Mutating a Nanobody Against a SiaC Family Protein

A helical phenylalanine, with an aspartate next to it, marked the site that a 117-residue nanobody covered on its target, a SiaC family regulatory phosphoprotein domain-containing protein from Cytophagales.

Target sequence: MENLSIEPSKFSPQVDFDGDTGSLEIKGASFMEHPLEFYDPILAWLDQFAKVPHPKSTLKVHLSYFNSGSSGIIFDIFQLLEEKAAMSPVSIEWHVDPNDEEMLAEGEEFKECFEKLDFNIIQN

Starting nanobody: QVQLQESGGGLVQPGGSLRLSCAASGFISDIRNMRWYRQAPGEEREFVAFIYDSRGYINYADSVKGRFTISRDNGKNTLYLQMNSLKPEDTAVYFCVALRRSGLYSWGQGTQVTVSS

Predicted complex (target, then binder):
Amino acid sequence: MENLSIEPSKFSPQVDFDGDTGSLEIKGASFMEHPLEFYDPILAWLDQFAKVPHPKSTLKVHLSYFNSGSSGIIFDIFQLLEEKAAMSPVSIEWHVDPNDEEMLAEGEEFKECFEKLDFNIIQN
Amino acid sequence: QVQLQESGGGLVQPGGSLRLSCAASGFISDIRNMRWYRQAPGEEREFVAFIYDSRGYINYADSVKGRFTISRDNGKNTLYLQMNSLKPEDTAVYFCVALRRSGLYSWGQGTQVTVSS
């Protein structure tokens, strides 16, 4: 399947998904007024990706901020990958900047919601 | 095919309350989760509230936190939005939205909420 690459903007993260290697990355900040439009192609891509087994898939998430409109969609992304994890190895890396207690707490909350995922909080 | 039907909208004075309902029907096993959005005239759709109660995850837009409460009846596949202390700024069409197993969202037709004196 074709790779998905989206350049970052002031309000939206960088996205680099490699469908051949299973190396997936979202980084930057997510506080768009209209996050559904931004994430629609990402969710569609992940649905197709989840149908194909890989030796290992890793999603790296490194967000300095995300708004409430993005949080439910981030939940959706993890839910799709949890379903893939039932078929082939999937890991999540939630990267937290130094002294960012809020982002650490957000990562811990997602980790509690997804006990069947290999969900790793990475403090930098 | 998933069908989402909102109800409970109407005209209410500032400070009033409404309870919205969204009934899911059809291929409901295809629904992963549900949420509320709204759209004011001339504006884009805005997130309101998200619930995934089997895992204890609930989130609200800052503009409605403390005033609105999202809930779900698991046995009836019905999503609710209790809206208290309504303001003119809450005037919008409120949409029920479901994430399907395909990763695509399904939208209801919406229910109008108008807050005016």

Residues are numbered sequentially along each chain, not by an antibody scheme. The binder's CDR2 gathered around that phenylalanine, Phe75, while binder Asn33, Arg35 and Tyr105 made polar contacts with the aspartate, Asp76. Every structure and binding outcome here was a prediction from a modeled interface, and none was measured. Each mutant was made from, and compared with, the best design so far, called the reference.

1. Binding was evaluated for R55K/R100L, which was predicted to help. In CDR2, Lys55 kept the arginine's contacts with the target: packing against Phe75, Cys113 and Phe114, a salt bridge to Glu82 and a hydrogen bond to the Cys113 backbone. CDR3 position 100 had no lasting contact before or after. The contacts therefore did not explain the gain, and neither mutation could be credited alone. Both were carried forward.

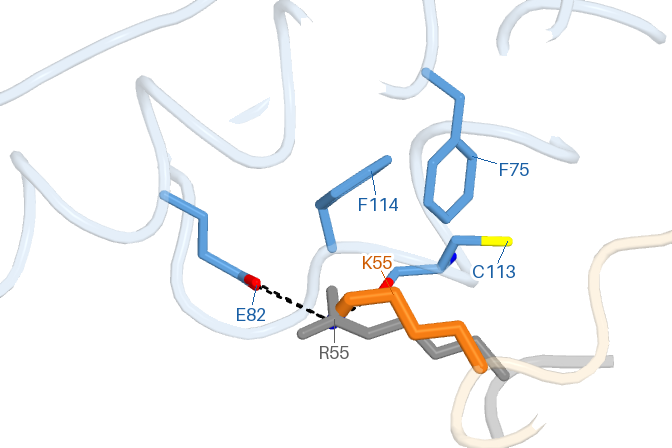
R55K beside target Phe75, Glu82, Cys113 and Phe114, with the old side chain in gray, the new one in orange and target residues in blue. Throughout, dashed lines are the polar contacts of just the one model drawn; some don't hold up in repeat predictions, and the text doesn't count them.

2. Relative to the reference, S102P made the nanobody a poorer predicted binder. Ser102 in CDR3 had only grazed target Asp47, whereas proline lay against Leu80. Binder Arg32, however, lost its salt bridge to target Asp47 and its packing against Gln79 and Leu80, and binder Arg101 came near the like charge of target Lys51. The rigid proline may have disturbed the neighboring loops.

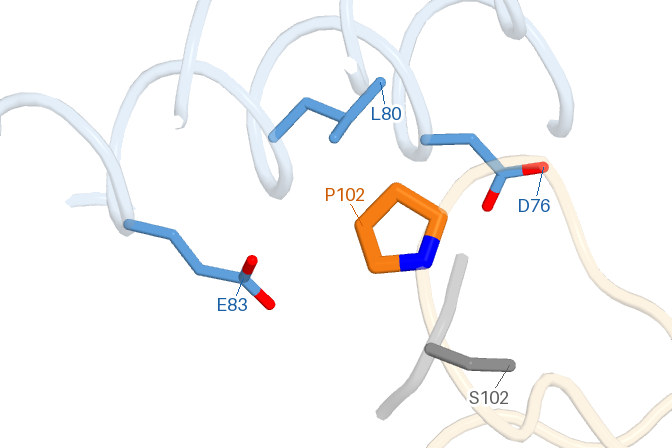
S102P near target Asp76, Leu80 and Glu83, with the old binder laid onto the new pose.

3. With R32V/Y105M, the modeled association seemed to deteriorate sharply. In CDR1, valine still touched target Gln79 but gave up the arginine's salt bridges to Asp47 and Glu83. In CDR3, methionine still touched target Leu36 but lost the tyrosine's packing against Leu43 and hydrogen bond to Asp76. Both mutations removed partners for acidic side chains, so either could have been responsible.

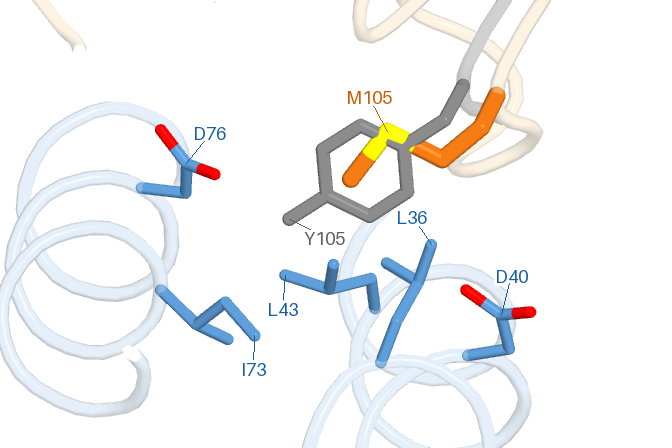
Y105M among target Leu36, Leu43, Ile73 and Asp76.

4. Evaluation of Y52L/Y57K predicted that it hurt binding greatly. In CDR2, Leu52 packed against target Phe75 and Cys113 but lacked the tyrosine's hydrogen bond to Gln79. Lys57 formed a salt bridge with target Glu109 while losing Phe110 and Cys113, and binder Lys55 exchanged target Glu82 for Glu115. The new charge pairs apparently could not replace the lost packing, although the two mutations were not separated.

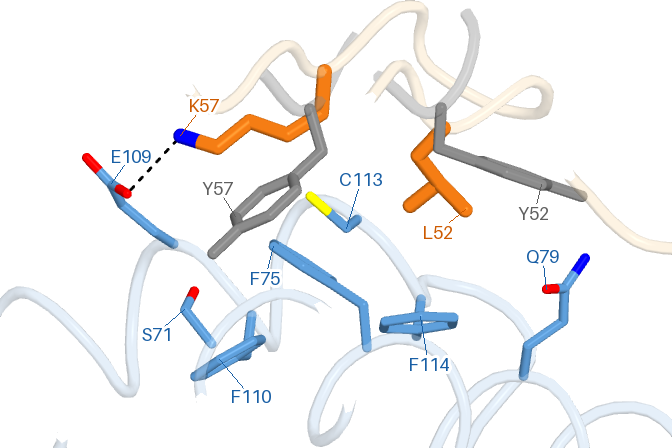
Y52L and Y57K with target Phe75, Gln79, Glu109, Phe110 and Cys113.

5. Compared with the reference, R35F made a far poorer predicted binder. Arg35 in CDR1 had formed a salt bridge with target Asp76, and the mutant could not be placed reliably on the target. A bulky, uncharged ring cannot pair with a carboxylate as arginine does, so this single mutation suggested that the salt bridge anchored the interface.

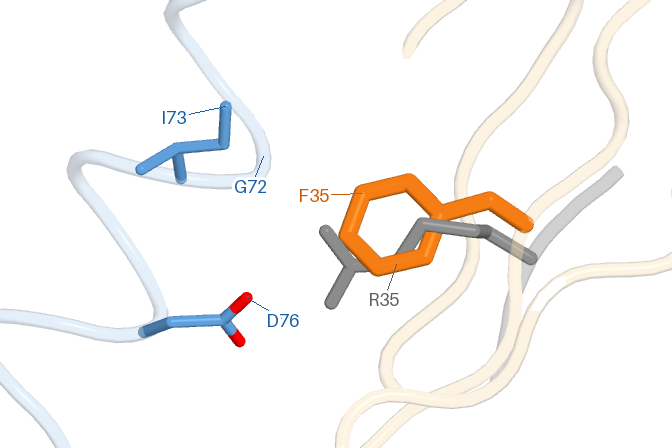
R35F beside target Gly72, Ile73 and Asp76.

6. With R101G, the computed association seemed to hold. In the reference, Arg101 of CDR3 only brushed target Asp47 and Glu83, and glycine made no persistent contact. Merely lying near acidic residues appeared to earn this arginine little. The mutation was not carried forward.

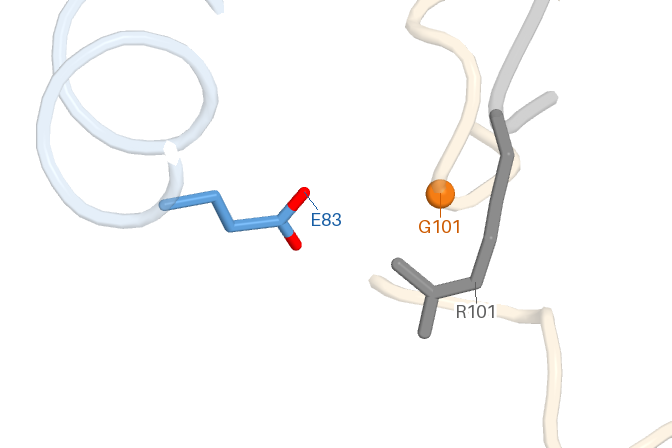
R101G near target Glu83.

7. Binding was evaluated for R35Y/F50P, which was predicted to hurt it severely. The mutations removed both the CDR1 salt bridge to target Asp76 and the CDR2 ring that had rested on target Gly72 and Phe75. No dependable binding geometry emerged. Losing Arg35 might have sufficed, as in mutant 5, so the cost of the proline remained unknown.

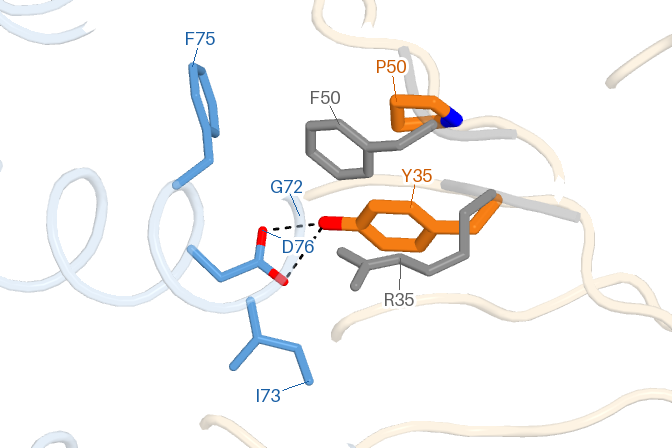
R35Y and F50P with target Gly72, Ile73, Phe75 and Asp76.

8. Relative to the reference, G103A made the nanobody a far better predicted binder. Gly103 in CDR3 had only skimmed target Leu43, Ala44 and Asp47, whereas alanine packed against Leu43 and Asp47. The added methyl group probably filled a small gap beside this helix, and it may also have steadied the loop. This mutant became the reference.

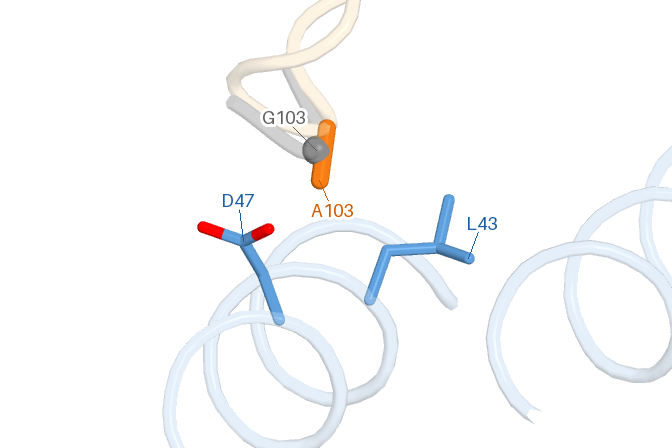
G103A beside target Leu43 and Asp47.

9. With Y57S/R101I, the modeled association seemed to weaken greatly. Binder Tyr57 had spanned target Phe75, Glu109, Phe110 and Cys113, a patch that serine scarcely reached. Nearby, binder Tyr52 lost target Gln79, and binder Lys55 lost target Phe75. CDR3 position 101 stayed marginal and had already tolerated glycine, so the missing ring at 57 was the likelier cause.

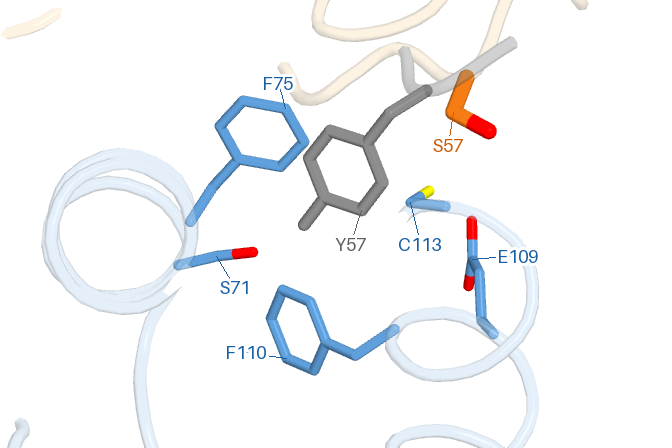
Y57S with target Phe75, Glu109, Phe110 and Cys113.

10. Evaluation of R35L/K55R predicted a large loss of binding. The model gave no trustworthy arrangement from which to read new contacts. Arginine at binder position 55 had earlier made the same contacts as lysine, so suspicion fell on Leu35. Like the aromatic residues tried there, it could not form the salt bridge to target Asp76.

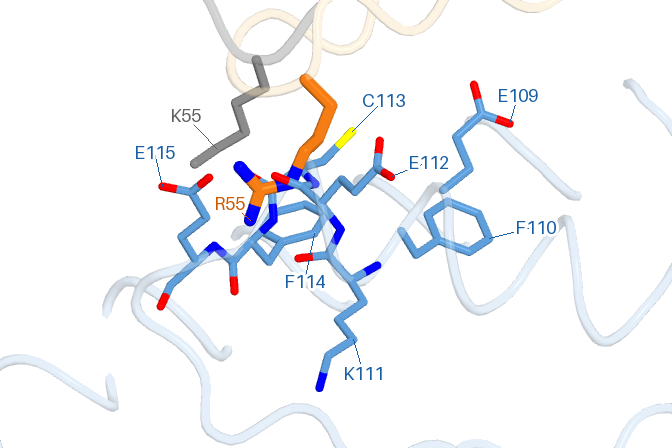
K55R near target Glu109, Cys113, Phe114 and Glu115, with the mutant laid onto the earlier design's pose.

11. Set against the reference, Y52S made a better predicted binder. Serine kept this CDR2 position in contact with target Phe75 but gave up the tyrosine's packing and hydrogen bond with Gln79. Binder Asn33 likewise lost its hydrogen bond to Gln79 and came to rest against Phe75. The smaller residue may have let its neighbors settle around that ring, though the contacts did not clearly explain the gain. Y52S was carried forward.

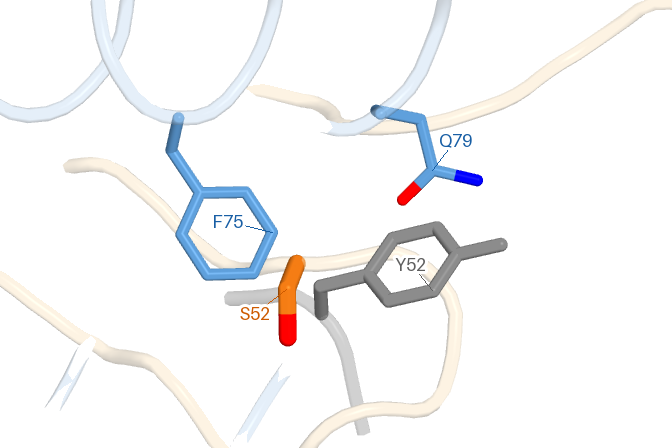
Y52S beside target Phe75 and Gln79.

12. With N59Q, the predicted association appeared about unchanged. Asn59 in CDR2 had packed against target Ser68 and hydrogen-bonded to Ser71, while the longer glutamine touched both only lightly. These small polar contacts seemed to contribute little, and the reference kept its asparagine.

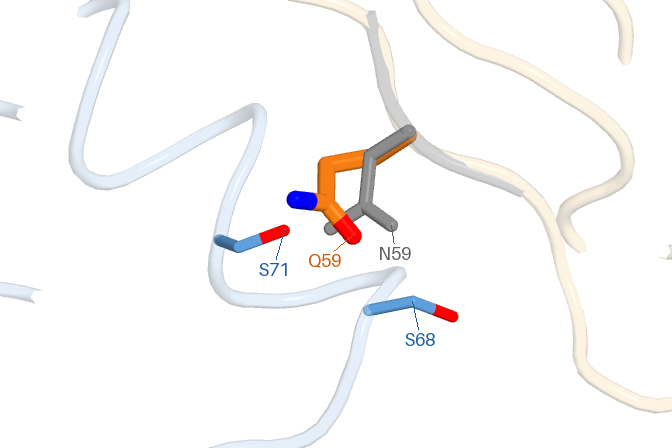
N59Q beside target Ser68 and Ser71.

13. Binding was evaluated for K55I, which was predicted to hurt it. Binder Lys55 had lain against target Phe75, Cys113 and Phe114 while bonding to Glu82 and the Cys113 backbone. Isoleucine maintained none of this, and new hydrogen bonds from binder Asn33 and Asp53 to target Gln79 did not make up the loss. The position apparently called for a long side chain with a positive tip.

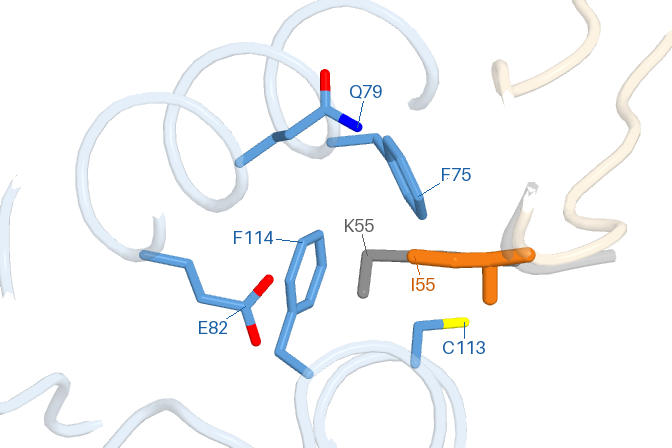
K55I with target Phe75, Gln79, Glu82, Cys113 and Phe114.

14. Relative to the reference, Y57F/N59Q made a roughly equivalent binder in the model. Binder Phe57 preserved the tyrosine's packing against target Phe75, Glu109, Phe110 and Cys113, while Gln59 rested on target Ser71 without a hydrogen bond. Since N59Q alone had been neutral, the ring at 57 seemed to matter more than its hydroxyl. Neither mutation was retained.

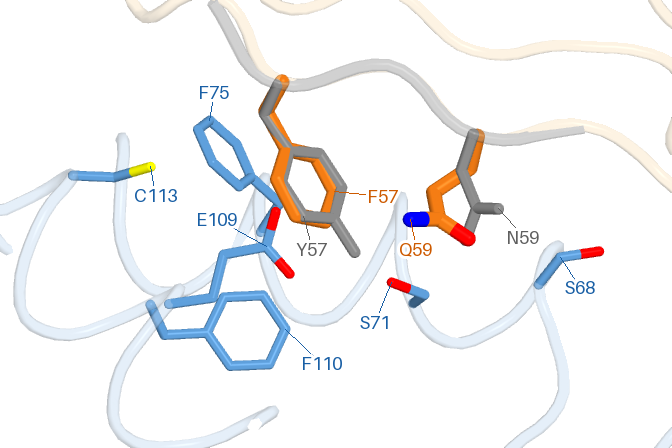
Y57F and N59Q with target Ser68, Ser71, Phe75, Glu109, Phe110 and Cys113.

15. With K55R/L99Y, the computed association seemed to hold. Binder Arg55 kept the lysine's contacts and added a hydrogen bond to target Gln79. In CDR3, Tyr99 stayed against target Asp76 but lost the leucine's contact with Leu80. Binder Arg35 and Asp53 also gained hydrogen bonds, to the target's Gly72 backbone and Gln79 respectively. The mutations may each have been neutral or may have offset one another, and the reference stood.

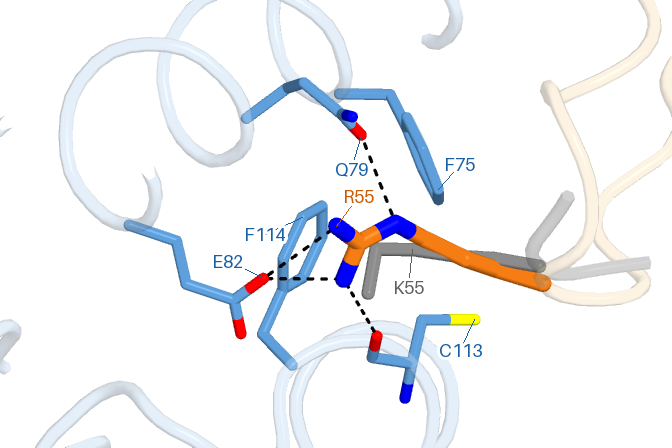
K55R with target Phe75, Gln79, Glu82, Cys113 and Phe114.

The best design was mutant 11, which carried Y52S/R55K/R100L/G103A. Its interface was modeled with confidence, and it was predicted to bind far better than the starting nanobody.

Final sequence: QVQLQESGGGLVQPGGSLRLSCAASGFISDIRNMRWYRQAPGEEREFVAFISDSKGYINYADSVKGRFTISRDNGKNTLYLQMNSLKPEDTAVYFCVALLRSALYSWGQGTQVTVSS

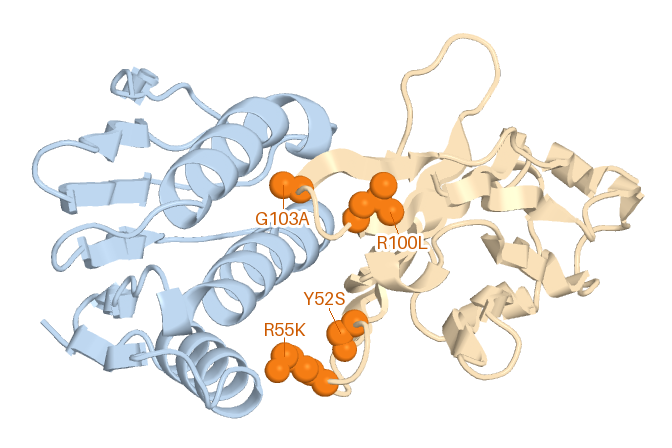
The whole final complex, with the target in pale blue, the binder in pale orange and the side chains that differ from the start as orange spheres.

The predictions favored a binder that met this target's acidic residues with well-placed positive charges and covered the hydrophobic surface beside them. That meant arginine at binder position 35 for target Asp76, and a long, positive side chain at 55, lysine or possibly arginine, for Glu82. Position 57 favored an aromatic ring, tyrosine or phenylalanine, over target Phe75, Phe110 and Cys113. Binder Arg32, facing target Glu83, and Tyr105, facing Leu36, Leu43 and Asp76, also appeared worth keeping, although they were tested only together.

Small side chains were favored at two binder positions: alanine at 103, against target Leu43 and Asp47, and serine at 52, beside Phe75. Positions 59 and 101 tolerated glutamine and glycine respectively. The changes to avoid, by these predictions, were hydrophobic or aromatic replacements for Arg35, isoleucine at 55, loss of the ring at 57 and proline at 102.